Student: The target is a ParE-like toxin from a bacterial type II toxin-antitoxin system, with this sequence: MTHRLAQRPAFKRAYKRLHPNQREAVNDAIRTILADPASGEEKKGDLAGVRVFKFDCIHQTFLLAYTRDDALCTLLSLGPHENFYRDLKG

The binder is a nanobody, and it starts as: ELQLVESGGGLVQAGGSLTVSCAASGFTSWVLSEHWSRQAPGKERELVATIQILGITSYADTVKGRFTISRDNAKNTLYLQMNSLKPEDTAMYYCARTTLGRRETTYWGQGTQVTVSG

Predicted structure:
């Protein structure tokens, strides 16, 4: 059985806009999420089932929203705080 | 048991094309990256092509535009398509896979020989 890492279109677009140094920080965040399923904060209400991992991305705080099962991790959204949840819900 | 098995090497004329394959079996951890490296006689092993955790590919300058790395997830197989081959591409070609279980571990295959005659 193969573990699968998937990306939603919003995540893909945000990742593509990043500078290479920022992409490295995001890749490190993803490695943390894969190593420890409880690393992101579990959300409630409208975002039930979603976890959000907060990390430092080249002196800027970024959020990464994802869902995670045993063998599937789906990357939903990525970016700084202010519009993060609006983009995630929309 | 975890295995990476390369195949498809052989003798090819300069200017020709060849695809090498790497079949993976027994892996159950997250795959962080996969790559092809090569080692020619009397030289150090060099990185040829990489496919990263999010599917981003990169290539050594000496093979850019001629080689393409790809993966078939259904077959759990990594490929290297080699076009416009040159005698200097002659080498033993190795696939590698880096996984994340309790820790990050890199696994190597035994290699497949590619020989390009002028």
């Amino acid at each position: 059985m193969t573990h699968r890492l998937a990306q939603r279109p919003a995540f893909k677009r945000a990742y593509k806009r990043l500078h290479p140094n920022q992409r490295e920080a995001v890749n490190d965040a993803i490695r943390t999420i894969l190593a420890d399923p409880a690393s992101g904060e579990e959300k409630k209400g409208d975002l039930a089932g979603v976890r959000v991992f907060k990390f430092d991305c080249i002196h800027q705080t970024f959020l990464l929203a994802y869902t995670r099962d045993d063998a599937l991790c789906t990357l939903l959204s990525l970016g700084p705080h202010e519009n993060f949840y609006r983009d995630l819900k929309g | 048991e975890l295995q990476l098995v390369e195949s498809g090497g052989g003798l090819v004329q300069a200017g020709g094309s060849l695809t090498v394959s790497c079949a993976a079996s027994g892996f159950t951890s997250w795959v962080l990256s996969e790559h092809w490296s090569r080692q020619a006689p009397g030289k150090e092993r060099e990185l040829v092509a990489t496919i990263q955790i999010l599917g981003i590919t990169s290539y050594a300058d000496t093979v850019k535009g001629r080689f393409t790395i790809s993966r078939d997830n259904a077959k759990n197989t990594l490929y290297l398509q080699m076009n416009s081959l040159k005698p200097e591409d002659t080498a033993m070609y190795y696939c590698a896979r880096t996984t994340l279980g309790r820790r990050e571990t890199t696994y190597w295959g035994q290699g497949t020989q590619v020989t390009v005659s002028g």

How does it sit on the toxin?

Tutor: The structures and binding effects here all come from prediction rather than measurement. Numbering runs sequentially along each chain, not by an antibody scheme.

In the binder's CDR1, Thr28 forms a hydrogen bond involving backbone with target His3, and Leu32 rests against target Arg31. Trp30 lies among target His3, Arg4, Leu34, Arg68, Ala71, Leu72 and Cys73. In CDR2, Ile53 meets target Leu5, Asn27 and Ile30, Leu54 nestles among target Leu5, Gln7, Phe11, Tyr15, Ile30 and Leu75, and Ile56 leans on target Tyr15. In CDR3, Leu100 covers target Leu34 and Ala35, while Glu104 forms a salt bridge with target Arg31.

Each mutant is compared with the parent sequence, meaning the best design so far.

Student: What does Trp30Ser do?

Tutor: It is predicted to bind far more weakly. The large indole spans the target's N-terminal strand, helical Leu34 and the segment from Arg68 to Cys73. Serine probably leaves most of that surface uncovered, though the mutant has no reliable pose to inspect.

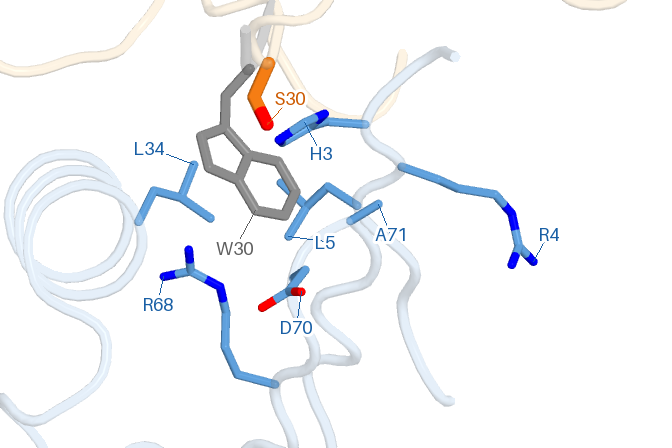
Trp30Ser overlaid on the parent's pose, with the old side chain gray, the new one orange and target residues, including His3, Leu34 and Arg68, blue. The close-ups each come from a single predicted structure, whose polar contacts are dashed; the description keeps to bonds found in a majority of the models.

Student: And Leu100Phe?

Tutor: It ranks worse. Leucine lies against the target helix at Leu34 and Ala35, and a rigid ring may fit there less well despite being hydrophobic too. That is an inference, since the mutant's placement is uncertain.

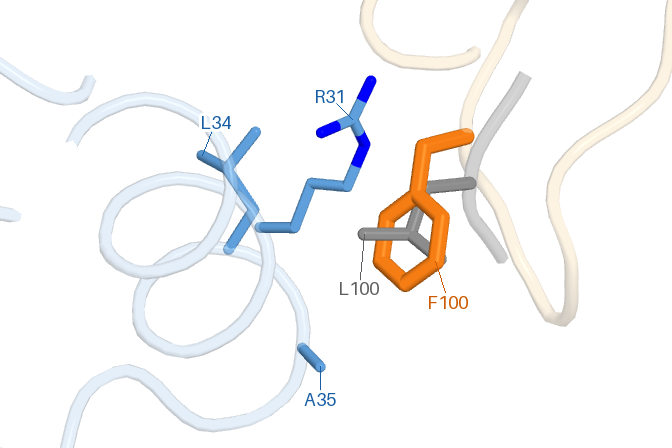
Leu100Phe beside target Arg31, Leu34 and Ala35.

Student: What about Thr28Arg/Leu54Gly?

Tutor: Computed binding goes down sharply, and no dependable pose emerges. Glycine removes the side chain that sits in the hydrophobic patch around target Phe11, Ile30 and Leu75, while arginine puts bulk and charge near target His3. Either could hurt, and this pair cannot separate them.

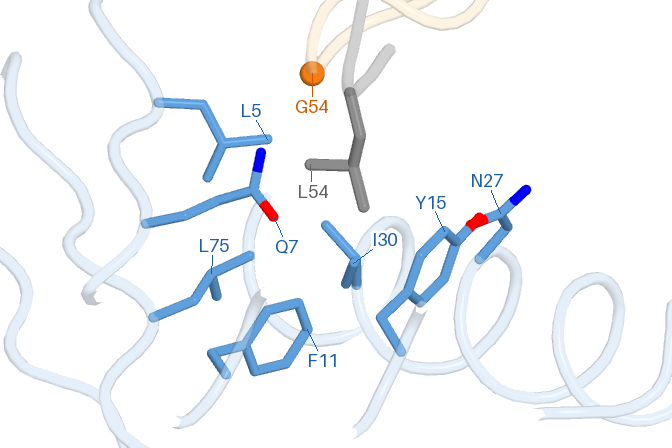
Leu54Gly overlaid on the parent's pose, near target Phe11, Tyr15, Ile30 and Leu75.

Student: How does Thr105Glu fare?

Tutor: It ranks about the same, so the parent sequence stays. Neither threonine nor glutamate keeps a steady contact with the target from this CDR3 position, which may be why the added charge matters so little.

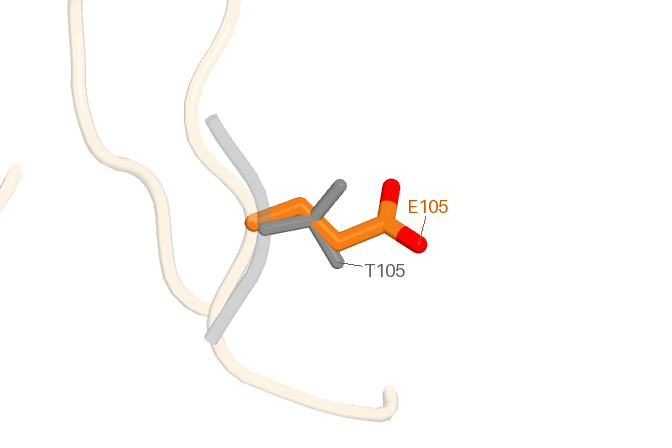
Thr105Glu, with no target residue close enough to be drawn.

Student: And Ile53Pro/Arg102Gly?

Tutor: It comes out far behind in the prediction, without a trustworthy pose. Binder Ile53 touches target Leu5, Asn27 and Ile30, and proline could disturb both that fit and the CDR2 backbone. Binder Arg102 has no lasting target contact, but glycine might loosen CDR3, so the loss cannot be pinned on proline alone.

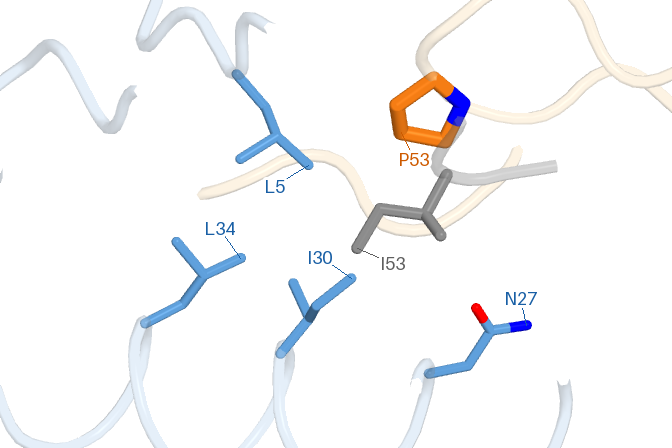
Ile53Pro overlaid on the parent's pose, near target Leu5, Asn27 and Ile30.

Student: What happens with Ile53Lys/Leu54Ser?

Tutor: The pair is computed to be strongly unfavorable. These neighbors cover largely nonpolar surface, including target Leu5 and Ile30. Lysine's charge is costly to bury and serine is small and polar, so both plausibly suit it poorly. The new contacts cannot be assigned with confidence.

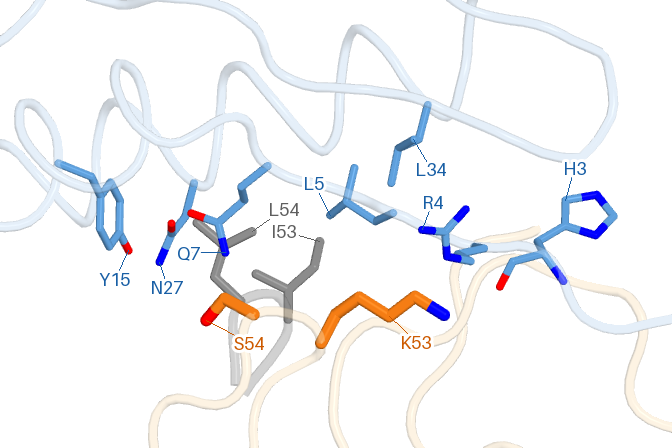
Ile53Lys/Leu54Ser overlaid on the parent's pose, near target Leu5, Gln7, Tyr15 and Asn27.

Student: And Leu54Asn alone?

Tutor: It ranks far worse, and the binder has no settled placement. This time position 54 is isolated. Asparagine is close to leucine in size, so the likely problem is polarity: its amide needs hydrogen-bond partners that the side chains of target Phe11, Ile30 and Leu75 cannot supply.

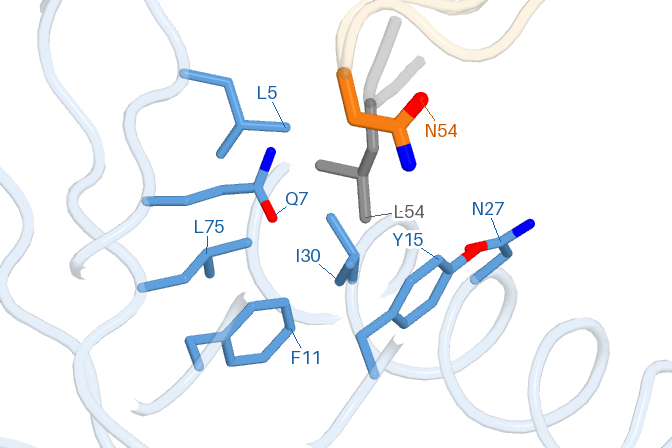
Leu54Asn overlaid on the parent's pose, near target Phe11, Tyr15, Ile30 and Leu75.

Student: What does Ser29Thr/Trp30Gly do?

Tutor: It is predicted to bind much more weakly, with no reliable pose. Binder Ser29 only grazes target His3, whereas Trp30 makes broad contact. Losing the ring is the likelier cause, in line with Trp30Ser, although the threonine's effect is not isolated.

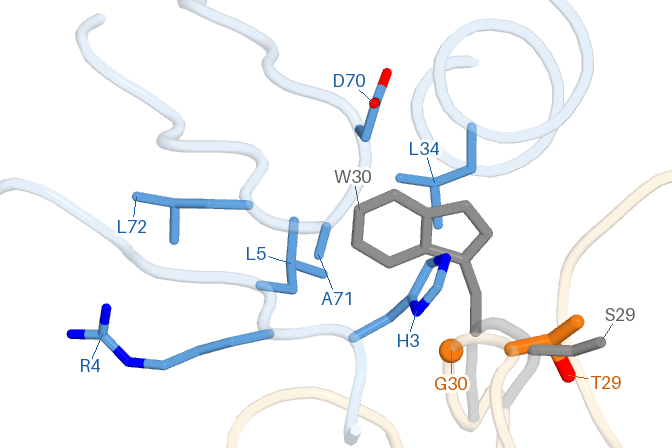
Ser29Thr/Trp30Gly overlaid on the parent's pose, near target His3, Arg4, Leu34 and Ala71.

Student: How about Trp30Tyr/Ser58Lys?

Tutor: It comes out ahead in the prediction and becomes the parent sequence. Tyrosine keeps a ring against target His3, Arg4, Leu34, Arg68 and Cys73, gives up Ala71 and Leu72, and adds a hydrogen bond to Arg68. In CDR2, Ser58 has no steady partner, but Lys58 reaches target Glu24 to form a salt bridge. Binder Thr28 also gains a backbone-to-backbone hydrogen bond with target His3. Either substitution, or both, could account for the gain.

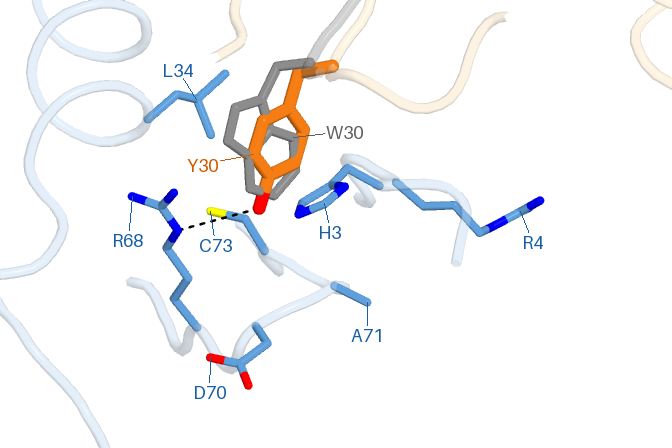
Trp30Tyr among target His3, Arg4, Leu34, Arg68 and Cys73.

Student: On that new parent, what does Glu104Gly do?

Tutor: Computed binding goes down a long way. In this parent Glu104 only brushes target Arg31. Glycine loses that touch, and the hydrogen bond from binder Tyr30 to target Arg68 disappears too. These changes hardly explain so large a drop. Lost charge attraction or a more flexible CDR3 may contribute.

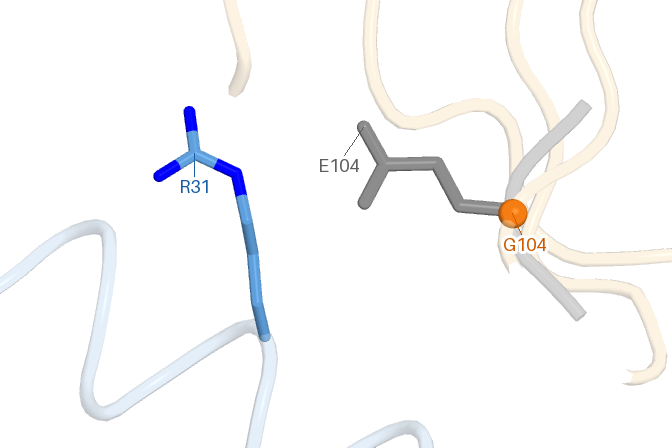
Glu104Gly beside target Arg31.

Student: And Ser29Tyr/Tyr30His?

Tutor: It ranks far worse, and its pose is uncertain. Histidine is aromatic, but smaller and more polar than tyrosine, so it may cover target Leu34 and Cys73 poorly. A bulky tyrosine at 29, where serine just skims target His3, could also crowd the loop.

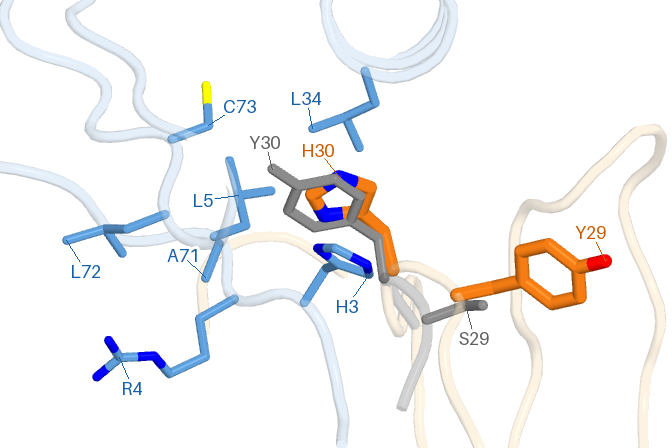
Ser29Tyr/Tyr30His near target His3, Arg4, Leu34 and Cys73.

Student: What does Leu100Phe do in this background?

Tutor: It is again computed to be unfavorable. Phenylalanine still meets target Leu34 and Ala35, but binder Leu32 loses its contact with target Arg31. The ring finds no new partner and seems to disturb the neighboring fit along that helix.

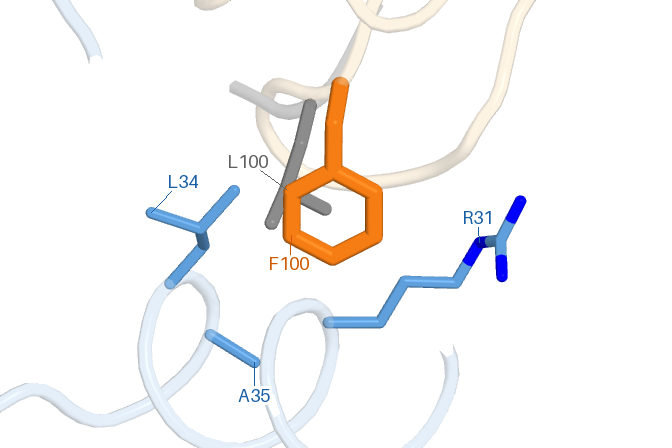
Leu100Phe near target Arg31, Leu34 and Ala35.

Student: And Tyr30Gln/Leu100Tyr?

Tutor: It comes out far behind in the prediction and cannot be placed with confidence. Glutamine removes the ring at 30, while tyrosine adds one at 100, where phenylalanine already ranks below leucine. Both positions touch target Leu34 in the parent, so that area may suffer twice over.

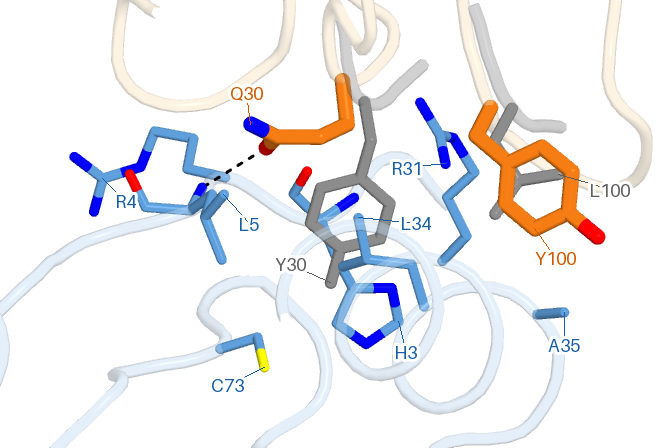
Tyr30Gln/Leu100Tyr near target His3, Arg31, Leu34 and Ala35.

Student: What about Thr28His?

Tutor: It is predicted to bind far more weakly. Histidine keeps the backbone-to-backbone bond with target His3 but loses threonine's other hydrogen bond to that residue. It also touches target Thr2, and binder Phe27 now meets target Met1. Those contacts at the chain's tip may be poor compensation for a well-placed hydrogen bond, though they leave the size of the drop unexplained.

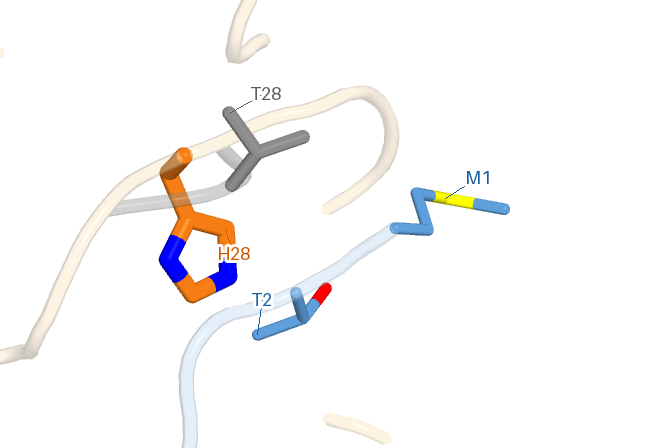
Thr28His beside target Met1 and Thr2.

Student: And Thr28Gln/Ile53Met?

Tutor: It ranks worse. Glutamine makes the same trade as histidine, losing a hydrogen bond to target His3 as contacts with target Thr2 and Met1 appear. Methionine keeps target Asn27 and Ile30 but misses Leu5, and the salt bridge from binder Lys58 to target Glu24 is gone. Any of these losses could contribute.

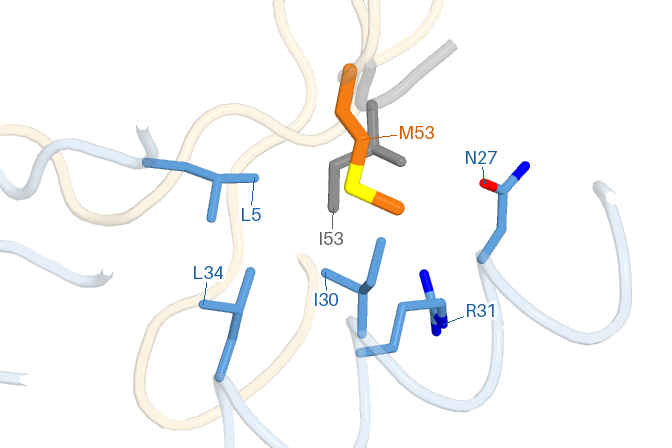
Ile53Met near target Leu5, Asn27 and Ile30.

Student: How does Tyr30Phe compare?

Tutor: It comes out about level in the prediction, so tyrosine stays. Phenylalanine touches the same target residues without the hydrogen bond to Arg68. That suggests the ring does most of the work here and the hydroxyl adds little.

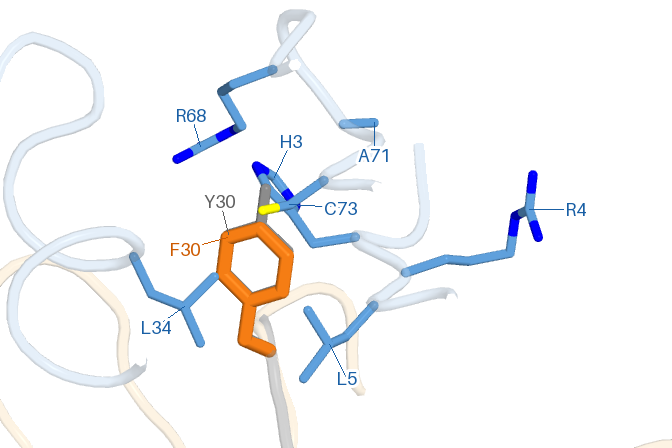
Tyr30Phe among target His3, Arg4, Leu34, Arg68 and Cys73.

Student: What does Ile56Asp do?

Tutor: It is predicted to bind more tightly and is carried forward. Isoleucine simply leans on target Tyr15. Aspartate keeps that contact, adds a hydrogen bond to it and forms a salt bridge with target Arg23. Binder Ile53 loses touch with target Ile30, but the new polar pairings apparently outweigh that. Unlike the patch around binder Leu54, this spot offers a charged partner.

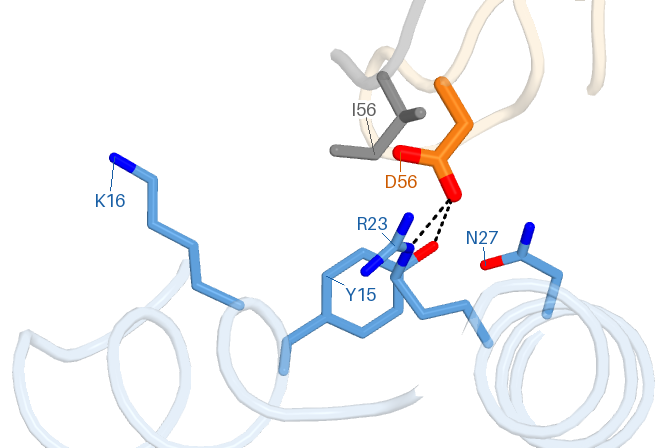
Ile56Asp near target Tyr15, Lys16, Arg23 and Asn27.

Student: Which design ranks best overall?

Tutor: Trp30Tyr/Ile56Asp/Ser58Lys, which ranks far better than the start and has a confidently predicted interface. Its sequence is: ELQLVESGGGLVQAGGSLTVSCAASGFTSYVLSEHWSRQAPGKERELVATIQILGDTKYADTVKGRFTISRDNAKNTLYLQMNSLKPEDTAMYYCARTTLGRRETTYWGQGTQVTVSG

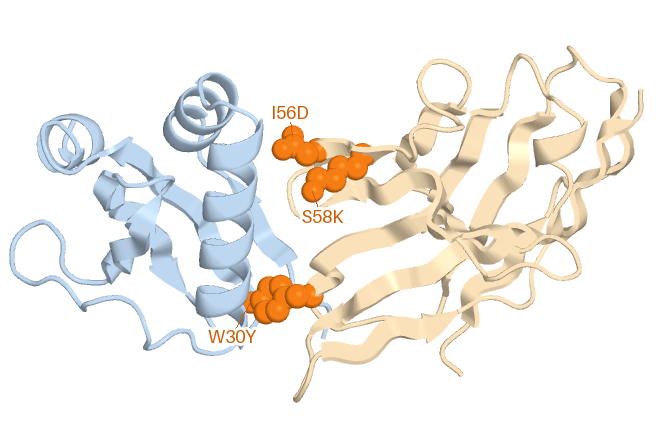
The whole final complex, with the target pale blue, the binder pale orange and the side chains of Trp30Tyr/Ile56Asp/Ser58Lys as orange spheres.

Student: So what does this target want from a binder?

Tutor: The predictions favor hydrophobic anchors with matched charges around them. Binder position 30 needs a sizable aromatic ring against target His3, Arg4, Leu34, Arg68 and Cys73, with tyrosine and phenylalanine about equal. Position 54 favors leucine in the patch around target Phe11, Ile30 and Leu75. Isoleucine remains the choice at 53, although its replacements appear only in pairs. At 100, leucine suits the target helix better than an aromatic ring.

Around these, the predictions favor binder Thr28 hydrogen-bonded to target His3, Asp56 paired with target Tyr15 and Arg23, and Glu104, which forms a salt bridge with target Arg31 in the final design. Binder Lys58 opposite target Glu24 fits that pattern, though its own contribution is not isolated.

They disfavor small or polar replacements for the anchors at 30 and 54, longer side chains at 28, rings at 100 and glycine at 104.